The target was a Torsin-1A C-terminal domain-containing protein from Echinacea, possibly a single domain of it: MWGVALYGVFFMLCCGTIECCWRGSRNDPQIEYKPQQPQQRQPPPDPPKPNYQHEYKPNLDALADAFEDHLFGQPLAYMTVLGAIDGHVTNPNPPKPLVLSLHGPAGTGKNHISRLVVENLYTNGMKSGCVTVKMSTLDFPHHEHLYQYKEELVPFIKTKVSECHNHLFIFDEVENMPPGLLDSMRSFLDHNTKVDGVDYRKVIVIFRSNLAAQAINKHLMESYEKGIAREDIMSVDMERIISNEVSGKSDAGFNKARIIDSHLVSHFIPFFPLELSHVRQCIQAEFKDRGEASNSISEDEVLAKLQFDGPNGSRVFAVKGCKNVAEKVNIILYKIKNKDRKRRNNMRSEL

The starting design was an 89-residue minibinder: SSPRARRAIAALIRAFRRIEAEIDSARAALRRSGSRRARRFARRVLRRAKAFSQFLFNVDDGGDPEFARVRQRLDYLLLKLQRRLRRAR

In silico complex, binder last:
Amino acid sequence: MWGVALYGVFFMLCCGTIECCWRGSRNDPQIEYKPQQPQQRQPPPDPPKPNYQHEYKPNLDALADAFEDHLFGQPLAYMTVLGAIDGHVTNPNPPKPLVLSLHGPAGTGKNHISRLVVENLYTNGMKSGCVTVKMSTLDFPHHEHLYQYKEELVPFIKTKVSECHNHLFIFDEVENMPPGLLDSMRSFLDHNTKVDGVDYRKVIVIFRSNLAAQAINKHLMESYEKGIAREDIMSVDMERIISNEVSGKSDAGFNKARIIDSHLVSHFIPFFPLELSHVRQCIQAEFKDRGEASNSISEDEVLAKLQFDGPNGSRVFAVKGCKNVAEKVNIILYKIKNKDRKRRNNMRSEL
Amino acid sequence: SSPRARRAIAALIRAFRRIEAEIDSARAALRRSGSRRARRFARRVLRRAKAFSQFLFNVDDGGDPEFARVRQRLDYLLLKLQRRLRRAR
Repeated sequence: MWGVALYGVFFMLCCGTIECCWRGSRNDPQIEYKPQQPQQRQPPPDPPKPNYQHEYKPNLDALADAFEDHLFGQPLAYMTVLGAIDGHVTNPNPPKPLVLSLHGPAGTGKNHISRLVVENLYTNGMKSGCVTVKMSTLDFPHHEHLYQYKEELVPFIKTKVSECHNHLFIFDEVENMPPGLLDSMRSFLDHNTKVDGVDYRKVIVIFRSNLAAQAINKHLMESYEKGIAREDIMSVDMERIISNEVSGKSDAGFNKARIIDSHLVSHFIPFFPLELSHVRQCIQAEFKDRGEASNSISEDEVLAKLQFDGPNGSRVFAVKGCKNVAEKVNIILYKIKNKDRKRRNNMRSEL
Repeated sequence: SSPRARRAIAALIRAFRRIEAEIDSARAALRRSGSRRARRFARRVLRRAKAFSQFLFNVDDGGDPEFARVRQRLDYLLLKLQRRLRRAR
């Protein structure tokens, strides 16, 4: 290793002083240096050599604080994601990439937790050169192009990891991706050695999907009927449920194609539908983030602008989770601001 | 499961409920105030809860699902208490 590095540097310096130095200094019978070159070698483009490694600056305390302040009603995601990220980040030699698969209904926090992770691992957050997002409908819209997508994905990933060894990939809408596309990643995710001189073991991959949402909701409701709180639902049971849905084994005969190879996944993580109390926590956090105080009245006004559903027409679960909380808080803050302005104006006119 | 195992699990659940109540009290105290008294109380509770967690790690549970639930719930509560205490400074 040392000899190769030293030889490479020495070779570059002699190339900088150009071939004359090397030709004039030789003592052996090498009258002419005849390089071994491929017959059809194209001139290499001057490759850009971006390096984003400096943007990777994990702050695990801030990550935990962000989960505490902004992740509500998701105890299994809280524990599993936080623990998995901490363990992977603090290990100087992880044996393989960390692969997290997030499953549940829309608006339950899959995108939100991903953003919290990215913002606390990378200085530029979601815009970091260490972060890549791929969406099925945007990046892989045509299932008939599966072969082409596979051919393009592998060198793309190699390039990105070469630019940042701690690269984080997000694959969103994986239920809509061409079946078998993500299997092309197996060589990078199962190996615990370098592949073609690139070490993938520090990589984090996040899959996001609405697959298994109905099975997750069913298991939650069955647990509640038995008096089991969502905090007491076992991760191993949820991983089995999600893994069966992803592999297509739960409905024999309908879905034979695997979308995500379950052997690649380190953790399958459920996102439960959110209840009124969890949405109230989202509302409280939103007011606090704006430097405003909330109370039961303003919180109830925001809740009244959100949709809830549930079994037998009940209003137990938020249809969109916390997705629209910020927009509804805007409306309530505007009403409060106008009330305060009108009150102040009335006091001045009475004087 | 044996009567002896059932009695042991019941005692474990009672011990856990006691620790759980103490953790809830410590978190509530820290939420109300970051005072030295609240932090000292929470540190005592954290030490006891960590000792109980270590005991659970070392116990042969025979695969009992209630034991597994207690371990998971305690781990969750410990994370929340430790985070609240750290931020109270």

The site was largely helical. It offered a nonpolar patch around target residues P75, Y78 and M79, flanked by an acidic stretch (D61, D65, E68, D69) and by the segment from E231 to S235. The starting binder met it with its third helix. All structures and binding effects described here came from computation, and none was measured.

## Round 1: Q72F

Binder Q72, on the third helix, lay against target M79 and M234 and hydrogen-bonded to the backbone of E231, I233 and S235. The Q72F variant, modelled in complex with the target, was seemingly a much weaker binder, and the parent sequence was kept. No reliable pose emerged. Phenylalanine has no amide to offer, so it probably left those backbone groups without a partner.

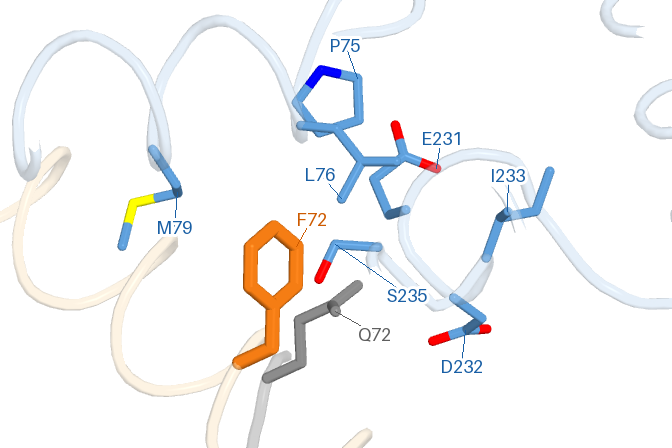
Q72F near target M79, E231, I233 and S235, with the old side chain in gray, the new one in orange and target residues in blue. Here and below, any dashes link polar atoms that lie close in one sampled model; some don't hold up in repeat predictions, and the text doesn't count them.

## Round 2: P65R and R73E

Both replacements fell on the third helix. P65 had no consistent target contact, while R73 touched target E231 and formed a salt bridge with D232. With P65R and R73E, the predicted affinity rose, and the pair entered the parent sequence.

The pose shifted. R65 formed a salt bridge with target D237, while E73 made no lasting contact. Binder K50 paired with target D86, and Q72 traded its hydrogen bond to the E231 backbone for an additional one to S235. The new charge pairs may have outweighed the lost one, but neither replacement was tested alone.

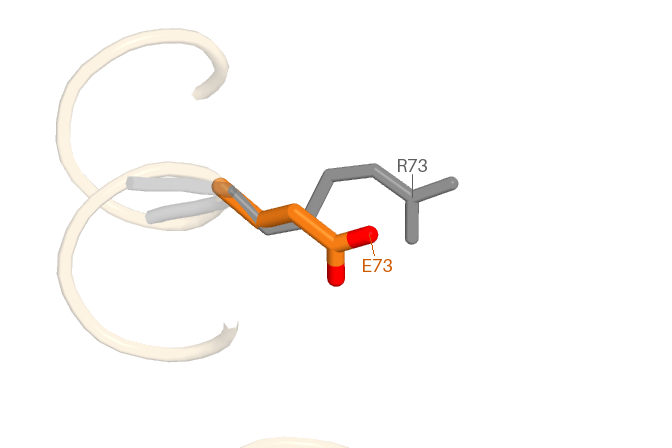
R73E, with the old binder laid onto the new pose and no target residue close enough to draw.

## Round 3: R83H

Binder R83, farther along the third helix, now rested on target E68 and formed a salt bridge with it. The R83H replacement was predicted to compromise affinity severely and was dropped. The model could not place the variant with confidence. Histidine is shorter than arginine and mostly uncharged at neutral pH, which likely made it a poor partner for the acidic stretch.

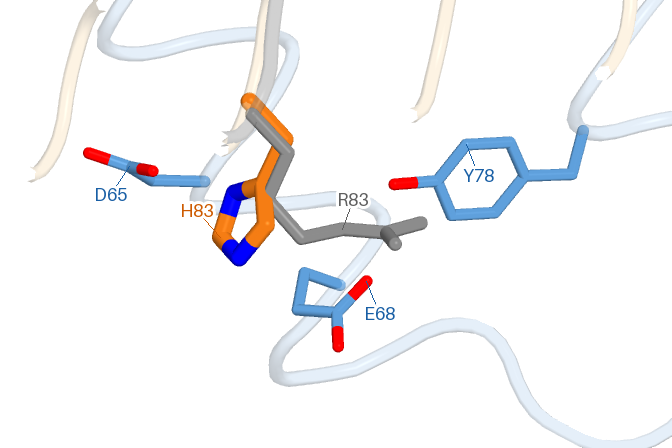
R83H laid onto the parent's pose, beside target D65, E68 and Y78.

## Round 4: Y76L

Y76, on the third helix, leaned on target M79 and hydrogen-bonded to the E231 backbone. In terms of binding the target, Y76L presumably made the binder far inferior to the parent sequence, which stayed in place. There was no dependable pose to inspect. Leucine kept the nonpolar character but gave up both the broad ring and the hydroxyl, and either loss could have mattered.

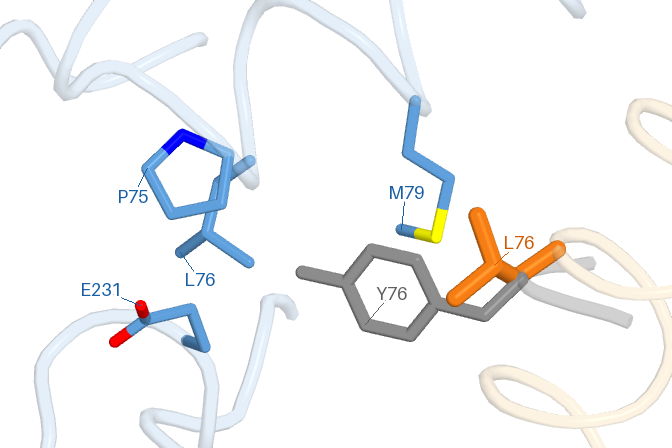
Y76L among target P75, L76, M79 and E231.

## Round 5: D75Y

The neighboring binder residue, D75, sat against target M79. With D75Y, the design was likely a far better binder than the parent sequence, and the replacement was carried forward.

The tyrosine touched both Y78 and M79 of the target. As the pose shifted, Q54 on the binder's second helix reached target D86 and G87 and hydrogen-bonded to D86. The K50 salt bridge was lost, as were the contacts of binder L79 with target M79 and L82. A carboxylate is costly to bury against methionine, so an aromatic ring probably suited this nonpolar patch much better.

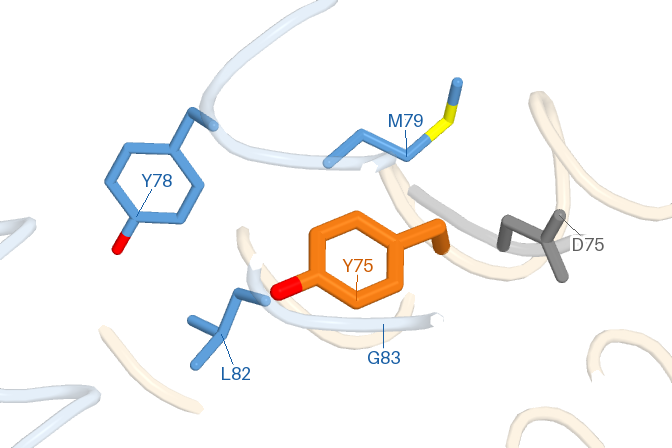
D75Y beside target Y78, M79, L82 and G83.

## Round 6: F57T and Y76F

F57, on the second helix, nestled among target M79, T80, G83, A84 and H267. Y76 touched M79 and E231 and still hydrogen-bonded to the E231 backbone. The short version for F57T with Y76F was likely much worse binding, so neither was kept.

T57 had no stable contact. F76 lay against target P75, L76, M79 and E231 but could not make the hydrogen bond. The pose moved, and Q54 let go of D86 and G87. This round alone could not divide the cost between the two replacements.

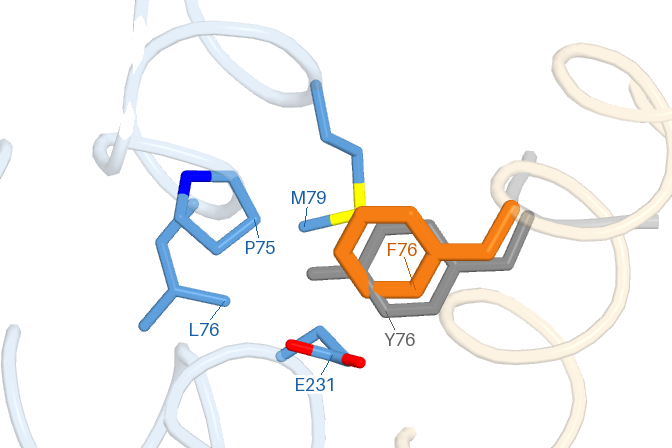
Y76F among target P75, L76, M79 and E231.

## Round 7: Q72N

In the parent sequence, Q72 touched target M79 and hydrogen-bonded to S235 and to the backbone of I233 and S235. Modelled with the target, the Q72N variant appeared to be a much weaker binder and was discarded. It found no convincing pose. Asparagine carries the same amide on a chain one carbon shorter. Together with Q72F, this suggested that the position needed both the amide and the reach of glutamine.

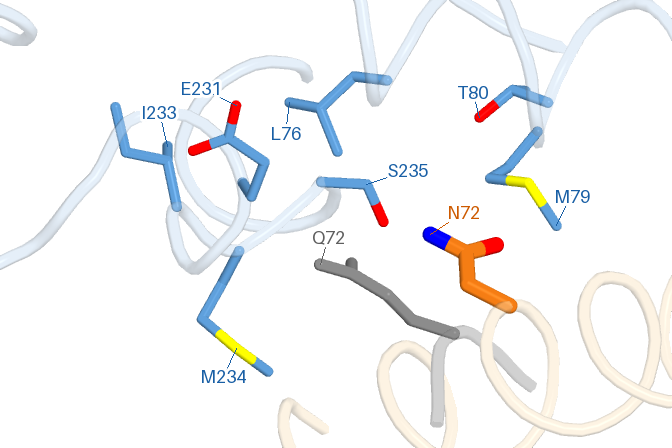
Q72N near target M79, E231, I233, M234 and S235.

## Round 8: R83Y

This replacement exchanged binder R83, the salt-bridge partner of target E68, for tyrosine. With R83Y, the computed affinity fell, and the parent sequence stood.

Y83 lay along target D65, E68 and D69 and hydrogen-bonded to D69. In the shifted pose, binder Y75 gained a hydrogen bond to the target's G83 backbone, but Q54 lost D86 and G87, and binder E73 came near the like-charged D232. The hydroxyl may have partly substituted for the salt bridge, which would explain a milder loss than with histidine.

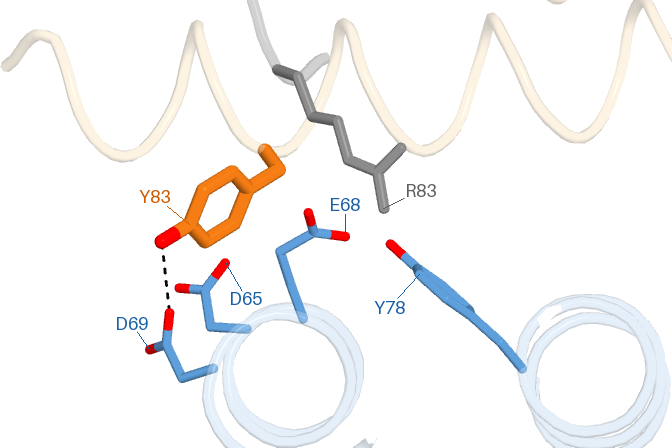
R83Y beside target D65, E68, D69 and Y78.

## Round 9: F57T

Here F57T was tried alone, removing the ring that sat among target M79, T80, G83, A84 and H267. The replacement was predicted to compromise affinity heavily and was not retained.

T57 again held no steady contact, and Q54 again lost D86 and G87 as the pose changed. Binder K50 regained target D86 and binder L79 regained target M79, apparently without compensating. Threonine was probably too small and polar to fill the space. Since F57T sufficed for a large predicted loss, the effect of Y76F remained unknown.

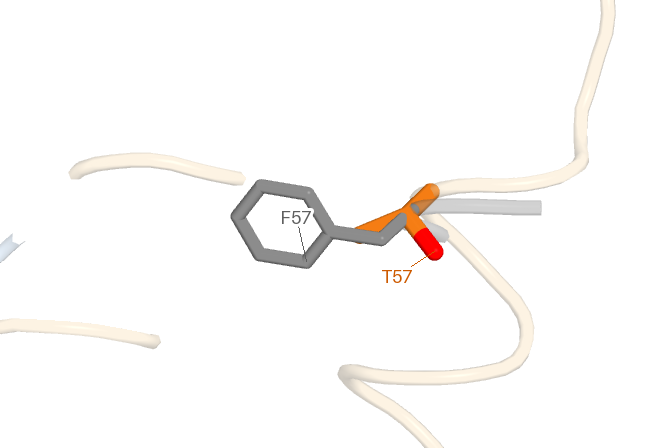
F57T, with the old binder laid onto the new pose and no target residue within drawing distance.

## Round 10: F57H

F57H put a different ring at the same position, facing the target surface from M79 to A84 and H267. For binding the target, it presumably left the design far inferior to the parent sequence, and it was set aside.

H57 made no persistent contact. In the altered pose, binder Y75 reached target G83 and Y76 reached P75, while Q54 lost D86 and G87. A smaller, polar ring seemed to serve no better than threonine, pointing to a need for hydrophobic bulk.

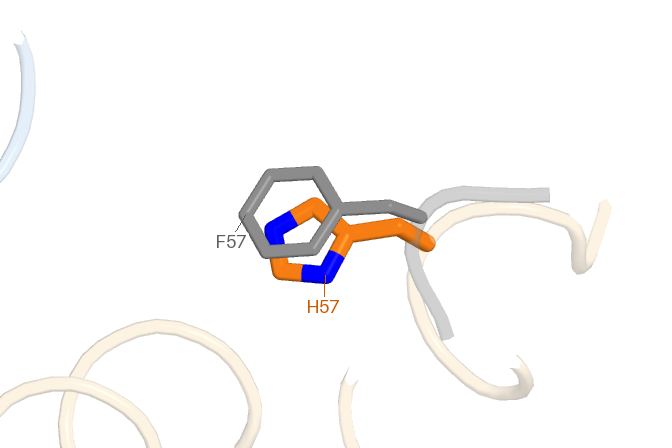
F57H, with the old binder laid onto the new pose and no target residue near enough to show.

## Round 11: R83M

Binder R83, still paired with target E68, was replaced by methionine. R83M likely gave a far poorer binder than the parent sequence, so arginine stayed. No trustworthy pose was found. Methionine is long and flexible but uncharged and a poor hydrogen-bonding partner. Considered with histidine and tyrosine, it implied that length alone was insufficient and that positive charge mattered.

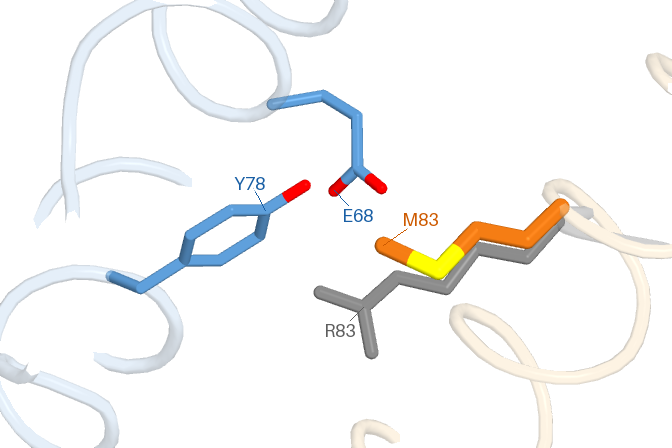
R83M laid onto the parent's pose, beside target E68 and Y78.

## Round 12: Q54K and R86N

Q54, on the second helix, touched target D86, G87 and T90 and hydrogen-bonded to D86. Binder R86, late in the third helix, touched target E68 and formed a salt bridge with D69. In short, Q54K with R86N likely meant worse binding, and the parent sequence was unchanged.

K54 touched only T90 and, despite its charge, did not pair with D86. N86 made no regular contact, and binder Y76 lost target E231. Both positions gave up polar interactions, so either could have been responsible.

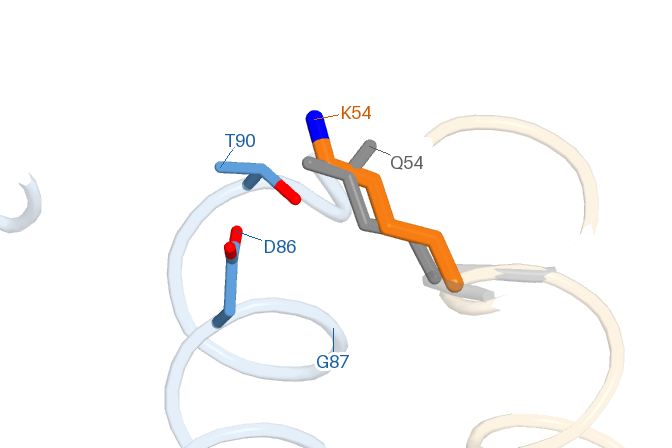
Q54K beside target D86, G87 and T90.

## Round 13: K50R

K50, on the second helix, only grazed target D61. The K50R variant, modelled in complex with the target, was seemingly a stronger binder and became the parent sequence.

R50 settled against target D86 and formed a salt bridge with it. Binder R4, on the first helix, gained target W2, while F57 lost M79 and N58 lost G87. Lysine had reached D86 only in some earlier models, and arginine's longer reach and broader charged group probably held it more readily.

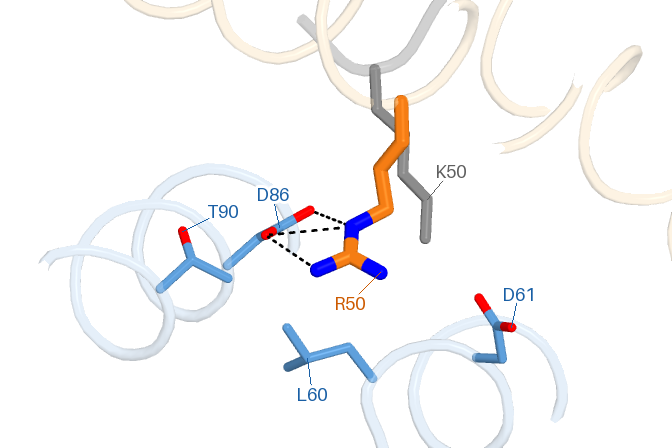
K50R, with the old binder laid onto the new pose, near target L60, D61, D86 and T90.

## Round 14: R50Y and L79Y

R50 held its salt bridge to target D86, and binder L79, on the third helix, fitted against target Y78, M79 and L82. With R50Y and L79Y, the predicted affinity dropped steeply, and both were rejected. The complex had no credible pose. Tyrosine removed the charge at position 50 and may have crowded position 79, but the two effects were not separated.

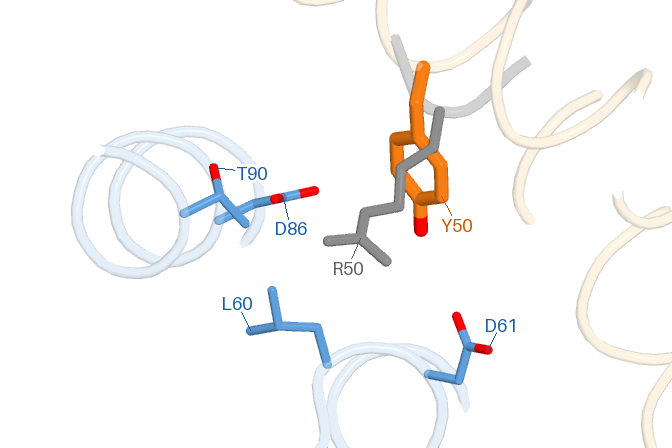
R50Y laid onto the parent's pose, near target L60, D61, D86 and T90.

## The resulting design

The best design overall came from round 13 and carried K50R, P65R, R73E and D75Y: SSPRARRAIAALIRAFRRIEAEIDSARAALRRSGSRRARRFARRVLRRARAFSQFLFNVDDGGDREFARVRQELYYLLLKLQRRLRRAR

It was predicted to bind far better than the start, with a confidently modelled interface involving all three helices. The first helix lay against target W2, L6, V9 and L13, although no replacement probed it.

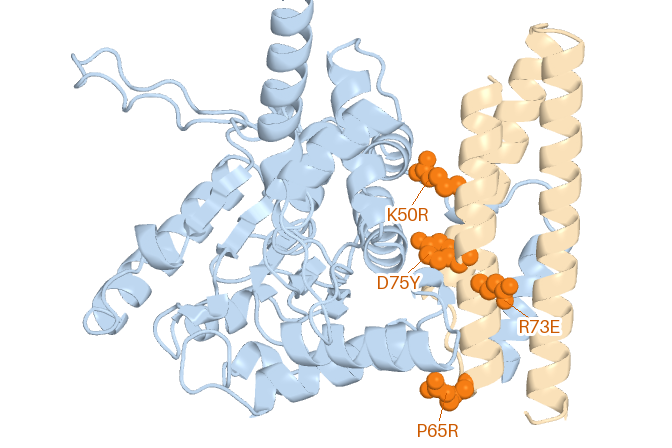
The final complex, with the target in pale blue, the binder in pale orange and the side chains that differ from the start as orange spheres.

## What the target favored

The predictions favored a hydrophobic center on the binder: F57 against target T80, G83, A84 and H267, and Y75 and Y76 around target M79. Binder L79 completed this patch but was never changed alone. Beside it, position 72 needed glutamine, whose amide reached the backbone of target I233 and S235.

Around that center, the predictions favored arginine facing the target's acids, with R83 at D65, E68 and D69, and R50 at D86. Binder R65, paired with target D237, and binder Q54 and R86 also looked useful, though they were changed only in pairs.

The models argued against small or polar residues at binder position 57, aspartate at 75, leucine at 76, a shorter or nonpolar side chain at 72, and any loss of positive charge at 83.